A binder for this site on peptide deformylase from Cryptosporangium faced an awkward chemical problem. The surface was mostly loop, with exposed backbone groups and acidic side chains surrounding a few hydrophobic residues. Covering the greasy part meant displacing water from its polar neighbours, which would then need new partners.

The target's sequence was: MRRLGIAQLDDDPLLREPTVEFNLPAEVAVARRIVAELRARAADVRAVHAFRKGMGLAAPQIGFGRRVAIVHTPDVRGPIVLLNPRVVHRSAADEVRFEGCLSFFDVRGKVRRPVHLVVESQALDGTPRTTRFEGSLARLVAHEIDHLDGVLYCDRMAATDVLMPVEHYRATEAAGNY

The starting minibinder, 75 residues long, was: PRPLTIHYLWVLYYRAKAHGSRARLRRLERIVEEALEEFRRRGGSATSPLDVSPDLSSEAVLAQLERLRAELRAD

Computed backbone of the complex, before any changes:
Amino acid sequence: MRRLGIAQLDDDPLLREPTVEFNLPAEVAVARRIVAELRARAADVRAVHAFRKGMGLAAPQIGFGRRVAIVHTPDVRGPIVLLNPRVVHRSAADEVRFEGCLSFFDVRGKVRRPVHLVVESQALDGTPRTTRFEGSLARLVAHEIDHLDGVLYCDRMAATDVLMPVEHYRATEAAGNY
Amino acid sequence: PRPLTIHYLWVLYYRAKAHGSRARLRRLERIVEEALEEFRRRGGSATSPLDVSPDLSSEAVLAQLERLRAELRAD
Repeated sequence: MRRLGIAQLDDDPLLREPTVEFNLPAEVAVARRIVAELRARAADVRAVHAFRKGMGLAAPQIGFGRRVAIVHTPDVRGPIVLLNPRVVHRSAADEVRFEGCLSFFDVRGKVRRPVHLVVESQALDGTPRTTRFEGSLARLVAHEIDHLDGVLYCDRMAATDVLMPVEHYRATEAAGNY
Repeated sequence: PRPLTIHYLWVLYYRAKAHGSRARLRRLERIVEEALEEFRRRGGSATSPLDVSPDLSSEAVLAQLERLRAELRAD
């Protein structure tokens, strides 16, 4: 991941800092540029790694302390762009699933997350947007918004749970299909 | 800056091992030893020197710290 230009946990303190929102539409030029960089870097990562349930990339992971992330899913063409996102509702219903992070890709861990989210964000022109996310997409969106708050998925793990080396995780997934 | 969590320390361990970085492993060992000393100083209270989630116990954090120390000393 470092060779693909993804900031690594042990090298970059920006990953643990909250981001700065864009003033939209005034900063549309810089927001559009960072979105383009996110899309290009995600394309580079996806060229060498398959992501069965999708992937996301947050601006801090490519060196920008700004409040934007993208999410790719296999079911949607093009990325979902999250500009100035804020979670405004989380379901009481939740689910425990394994997560991974491009900034420390060698491990996997179990994370409890709501199964439904409502997210307020903006279009590039500053127009407010409200979007409901469900299931694996809600998990992925929550993961990326956490990055924008300086929160890593390992910060959300129960202390009774352990990290698993990715090789061990892949052996478990192979037994349960891909 | 966000406080360090036990799982953050485990991420640092696995990454230092994967990269063969003895300097990072020794730094991590000092961090873990200091955390264990602080934990003992507080008498093993529910309040940990590491940030914990609301549904975690300090006993679980202590067990993870001791396990991590054992891994660091095995090298």

All structures and binding effects were computed, and none was measured. Each design was built on the best so far, called the reference, and compared with it. Changes were always in the binder, and the contact partners named for them belong to the target.

Binding with Arg2Met/Arg24Phe/Ala60Trp was predicted to worsen greatly. In the starting binder, Arg2 on the N-terminal loop had hydrogen-bonded to the target's Arg16 and Gly150, Arg24 in helix 2 had formed salt bridges with Asp10 and Asp11, and Ala60 in helix 3 had rested against Ala159 and Thr160. The variant could not be placed reliably, so lost charge and added bulk were only possible explanations.

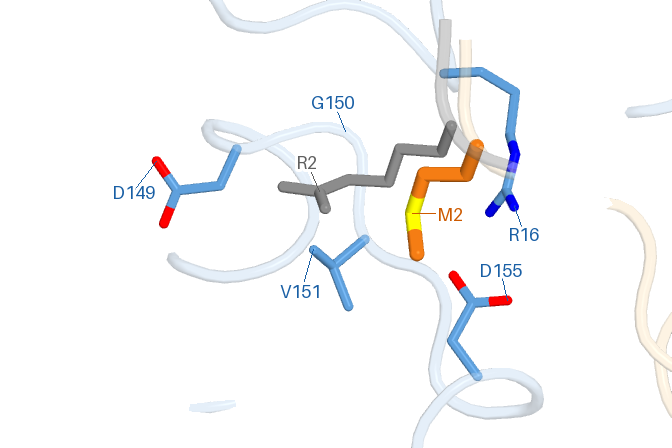
Arg2Met near the target's Arg16, Gly150 and Val151, with the old side chain gray, the new one orange and target residues blue. Only one of the repeated predictions is pictured each time, with dashes for its possible hydrogen bonds; the text goes by what most predictions agree on, which may be fewer bonds.

The predicted effect of Arg2Thr/Thr5Lys on binding was a reduction. Again no trustworthy arrangement emerged. Threonine may have been too short to follow arginine along the target's Gly150 and Val151, and lysine, despite its suitable charge, may have been a poor substitute for the Thr5 hydroxyl that had bonded to Asp155.

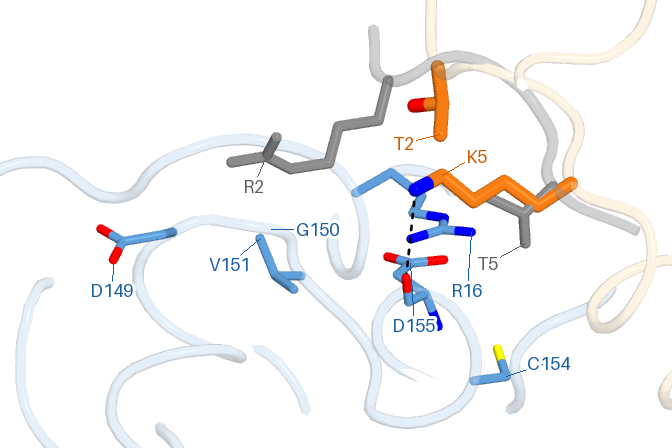
Arg2Thr/Thr5Lys near the target's Arg16, Val151 and Asp155.

For His7Asn/Asp51Glu, the computed effect on binding was favorable. In helix 1, histidine had hydrogen-bonded to the target's backbone at Ala158 and Asp161. Asparagine stayed against Cys154 but bonded to the Met157 backbone and to Thr160, suggesting that a compact amide suited this loop. Position 51 made no lasting contact either way, though its contribution could not be excluded. This design became the reference.

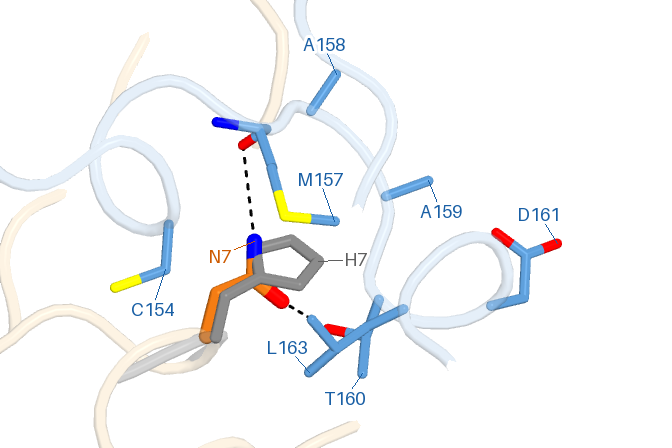
His7Asn beside the target's Cys154 and the loop from Met157 to Asp161.

Given Arg2His/Tyr8Phe/Arg24Gln/Asp55Arg, the variant was expected to fall short of the reference in binding. Phe8, in helix 1, kept tyrosine's packing, and His2 hydrogen-bonded to the target's Arg16. However, position 2 lost a salt bridge to Asp155, Gln24 gave up those to Asp10 and Asp11, and the loop residue Arg55 approached the target's Arg112. Poorer charge matching was a plausible cause.

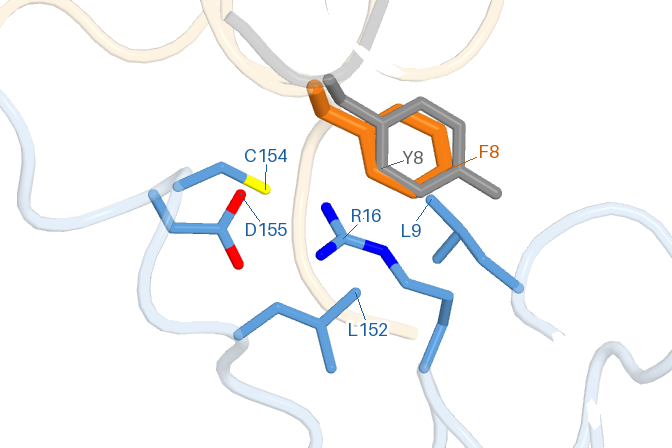
Tyr8Phe among the target's Leu9, Arg16, Leu152 and Cys154.

Binding with Trp10Gln/Ala18Lys/Ser53Thr was predicted to hold about level. Lys18, in helix 1, formed a salt bridge with the target's Asp106, which alanine had only grazed, and Thr53 bonded to the Ala159 backbone. Losses may have offset these gains: position 10 left Thr160, the binder's Tyr14 left Leu163, and its Arg2 lost the bridge to Asp155. The reference stayed.

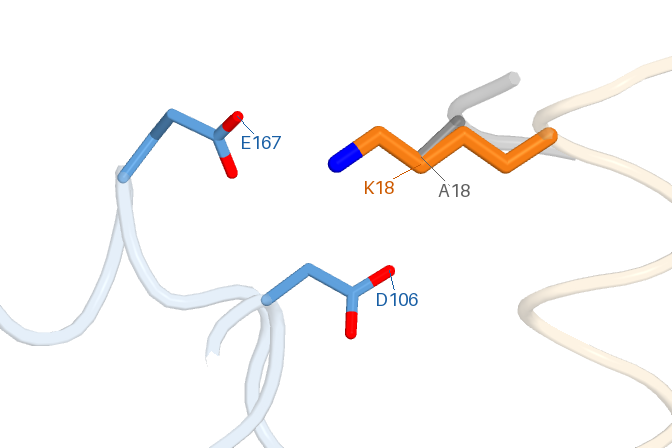
Ala18Lys near the target's Asp106 and Glu167.

Judged against the reference, the modelled effect of Leu4Asp/Arg24Tyr was a large reduction in binding. Position 4 only brushed the target's Arg16, before and after. Tyr24 found no stable partner where arginine had paired with Asp10 and Asp11. Leaving that acidic pair without a cation probably hurt, although the new aspartate could have shared the blame.

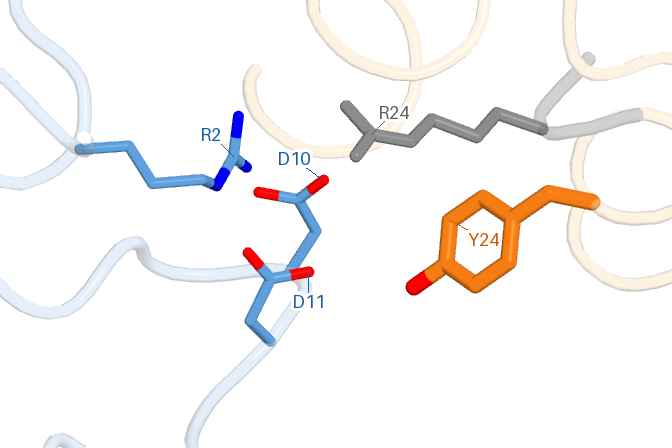
Arg24Tyr near the target's Asp10, Asp11 and Arg2.

The prediction for Leu4Val/Thr5Ala/Leu12Ile was strongly unfavorable to binding. Val4 remained marginal. Ala5 still touched the target's Asp155 but had no hydroxyl to offer it, and Ile12, in helix 1, drew back from Leu9, where leucine had packed. Covering a carboxylate without hydrogen-bonding to it is generally costly, and may have been so here.

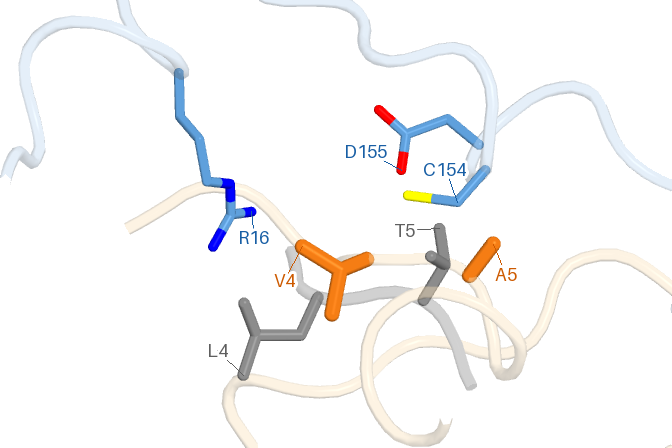
Leu4Val/Thr5Ala near the target's Arg16, Cys154 and Asp155.

With Ala18Lys/Leu56His/Ser58Pro, the design was expected to surpass the reference in binding. Lys18 lay against the target's Asp106 and formed a salt bridge with Glu167. Leu56, on a binder loop, had hardly reached the target, whereas histidine packed against Ala158 and Ala159 and bonded to the latter's backbone. Pro58 made no steady contact. Since Ala18Lys had already appeared in a neutral design, histidine was an attractive, if unproven, explanation. All three changes were carried forward.

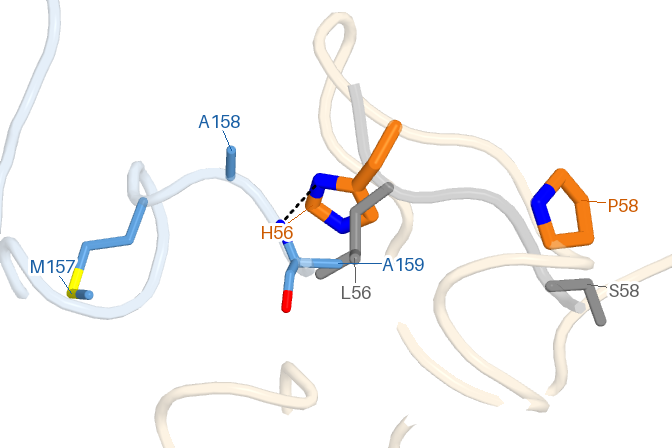
Leu56His/Ser58Pro near the target's Met157, Ala158 and Ala159.

Binding with Arg2Lys/Leu4Ser/Leu12Ile/Arg27Ile was predicted to worsen sharply. Arg2 had paired backbone to backbone with the target's Arg16 and lain along Gly150 and Val151, but lysine retained only Val151. Contacts at the other changed positions were essentially unaltered. Positive charge alone therefore seemed insufficient at position 2.

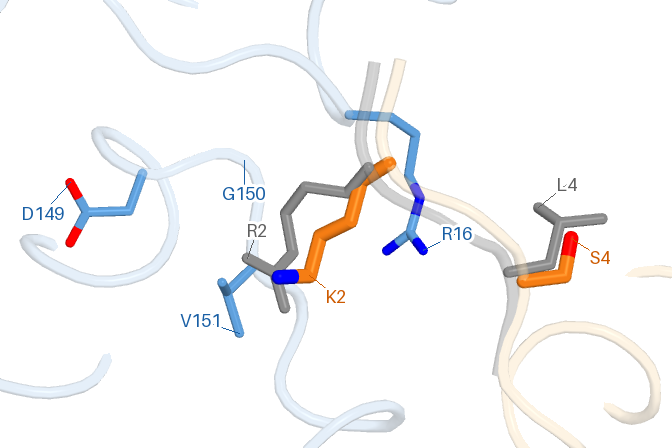
Arg2Lys/Leu4Ser near the target's Arg16, Gly150 and Val151.

The computed effect of Pro3Ala/Val11Ile/Ala60Gly was a reduction in binding. Ala3 preserved the backbone bond to the target's Arg16, and Ile11 met the same hydrophobic cluster as valine: Leu9, Phe104, Cys154 and Leu163. Gly60 lost a light touch on Ala159, and the binder's Ile6, Asn7 and Gln64 also lost contacts with that loop. Crowding at position 11 or a more flexible backbone might have been responsible.

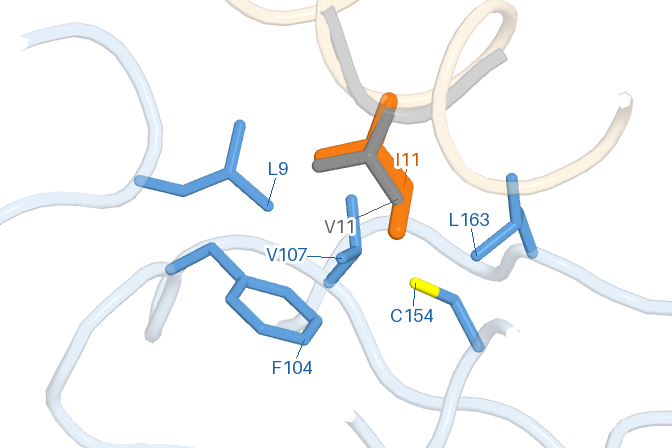
Val11Ile among the target's Leu9, Phe104, Cys154 and Leu163.

For Tyr8Leu/Leu12Tyr/Tyr14Phe/Arg67Leu, the predicted effect on binding was unfavorable. Leu8 lost tyrosine's contact with the target's Leu152 and its hydrogen bond to the Leu9 backbone. Tyr12 left Asp10, Phe14 exchanged Asp106 and Pro165 for Leu163, and position 67 stayed clear of the target. Helix 1 apparently fitted less well, though no single change could be blamed.

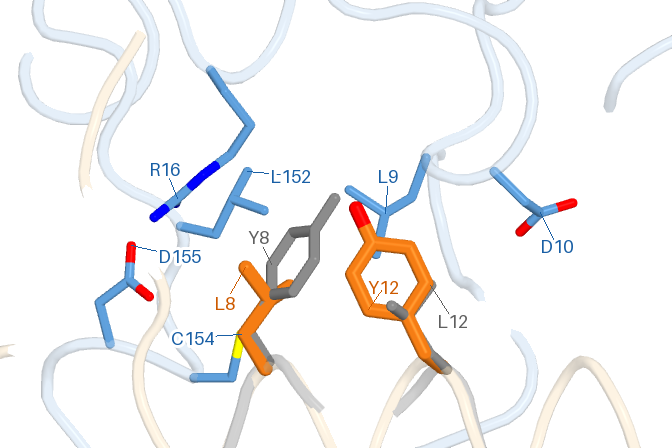
Tyr8Leu/Leu12Tyr near the target's Leu9, Asp10, Arg16 and Leu152.

Given Pro1Gln/Leu4Pro/Glu34Arg/Thr47Ser, the variant was expected to bind better than the reference. Gln1 packed against the target's Pro13, Arg16 and Glu17, where proline had made only glancing contact. Pro4 stayed peripheral but might have stiffened the N-terminal loop, while positions 34 and 47 had no steady partners. The binder's His56 also gained a bond to the Met157 backbone. This became the new reference.

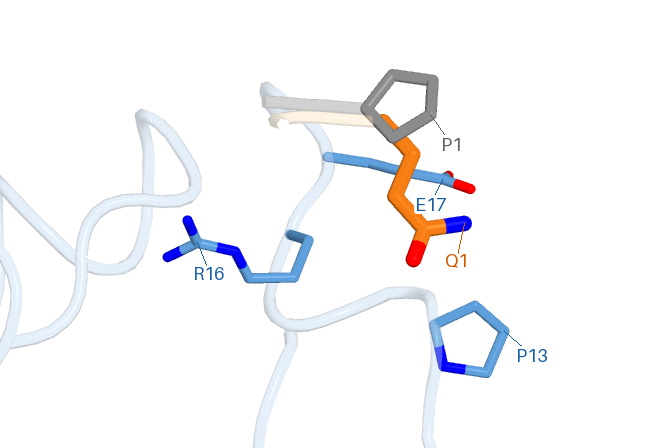
Pro1Gln beside the target's Pro13, Arg16 and Glu17.

Binding with Gln1Pro/Lys18Arg/Arg67Ile was predicted to remain about the same. Arg18 reproduced lysine's salt bridges to the target's Asp106 and Glu167, and Ile67 lost only a faint contact with Val162. Restoring Pro1 gave up Pro13 and Glu17, which cast doubt on glutamine as the source of the previous gain. These changes were not kept.

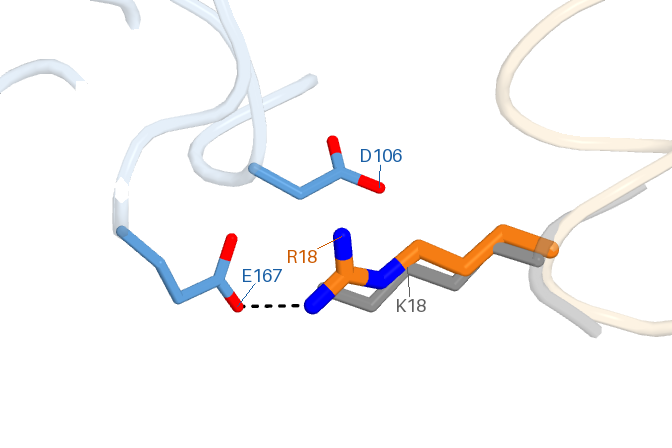
Lys18Arg near the target's Asp106 and Glu167.

The modelled effect of Thr5Ser/Asn7Gln/Tyr8Phe/Ala60Leu on binding was roughly neutral. Ser5 maintained the hydrogen bond to the target's Asp155, Gln7 still bonded to the loop backbone, now at Ala158, Ala159 and Asp161, and Phe8 preserved the aromatic packing. Leu60 scarcely touched the target. Keeping each side chain's chemical role seemed sufficient, and the reference stood.

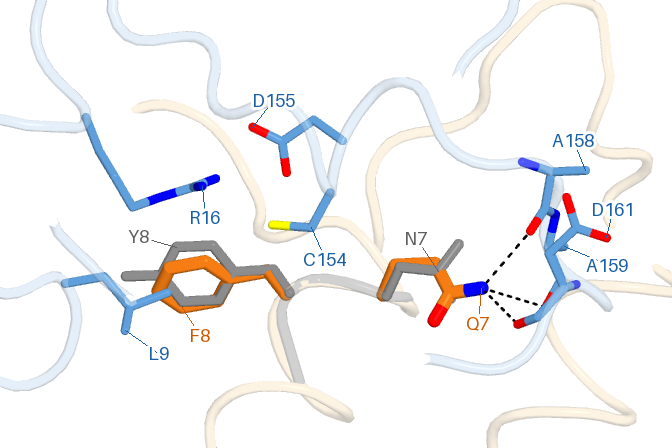
Asn7Gln/Tyr8Phe near the target's Leu9, Cys154, Ala158 and Asp161.

The prediction for Ile6Val/Asn7Ile/Tyr8Asn/Arg15Tyr was a much poorer binder. Val6 lost the target's Ala159, and Ile7 could not make asparagine's hydrogen bonds. Asn8 bonded to Asp155 but abandoned Leu9, Arg16 and Leu152. Tyr15 hydrogen-bonded to Phe105 and Asp106, yet sacrificed arginine's salt bridges to Asp10 and Asp106. The new bonds apparently could not repay so much disruption along helix 1.

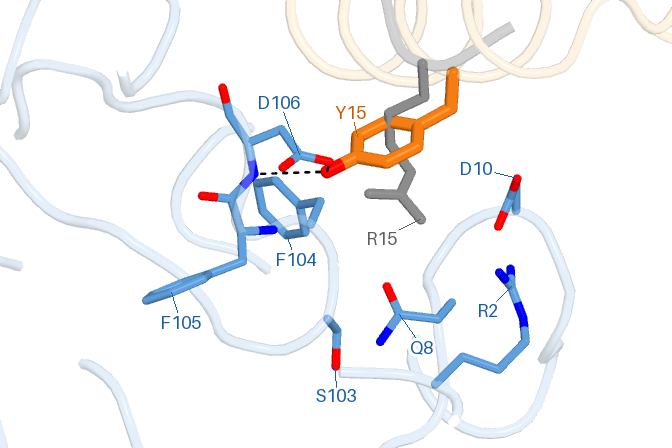
Arg15Tyr near the target's Asp10, Phe104, Phe105 and Asp106.

With Trp10Gln/Pro49Ser/Asp55Asn, the design was expected to exceed the reference in binding. Like tryptophan, Gln10 only skimmed the target, and loop positions 49 and 55 had no lasting contacts. Elsewhere, the binder's Tyr8 and Ser53 gained bonds to the backbones of Leu9 and Asp155, while its Asn7 lost the bond to Met157. Removing a negative charge near an acidic surface may have helped, but the contacts gave no clear explanation.

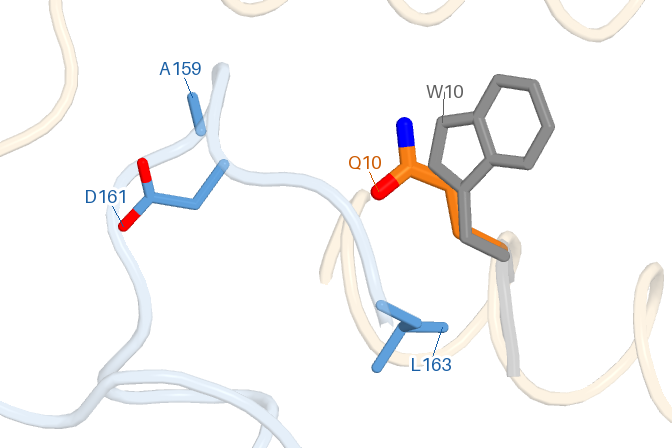
Trp10Gln near the target's Ala159, Asp161 and Leu163.

That design was the best overall, predicted to bind far better than the start, with a confidently modelled interface. It carried Pro1Gln/Leu4Pro/His7Asn/Trp10Gln/Ala18Lys/Glu34Arg/Thr47Ser/Pro49Ser/Asp51Glu/Asp55Asn/Leu56His/Ser58Pro.

Its sequence was: QRPPTINYLQVLYYRAKKHGSRARLRRLERIVERALEEFRRRGGSASSSLEVSPNHSPEAVLAQLERLRAELRAD

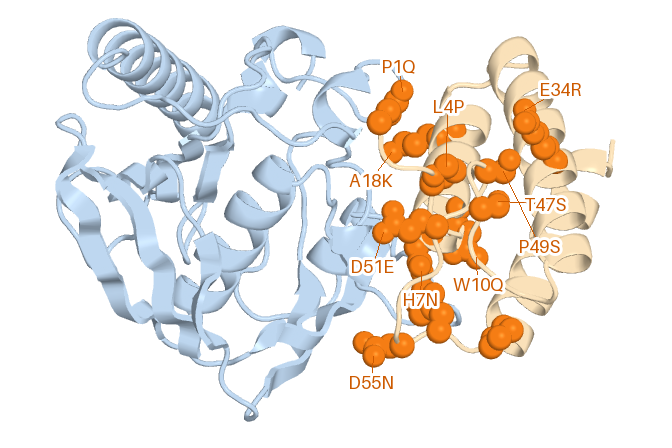
The final complex, with the target pale blue, the binder pale orange and side chains that differ from the start as orange spheres.

Because changes always came in groups, the lessons remained inferences. At the centre, the predictions favored an aromatic ring at binder position 8 and valine at 11, covering the target's Leu9, Phe104, Leu152 and Cys154, flanked by the binder's Leu12 and Tyr14. Around this they favored hydrogen-bond donors: a small hydroxyl at 5 for the target's Asp155, and an amide at 7 and histidine at 56 for the backbone from Met157 to Ala159. They also favored arginine at 2, lying along the target's Arg16 and Val151, and at 15 and 24, facing Asp10, Asp11 and Asp106. Either lysine or arginine was tolerated at 18, although the final model showed no steady contact there.

What they advised against was replacing the arginines at 2, 15 or 24, removing the hydrogen-bonding groups at 5 or 7, or giving up the ring at 8. Every design that did so was predicted to bind less well.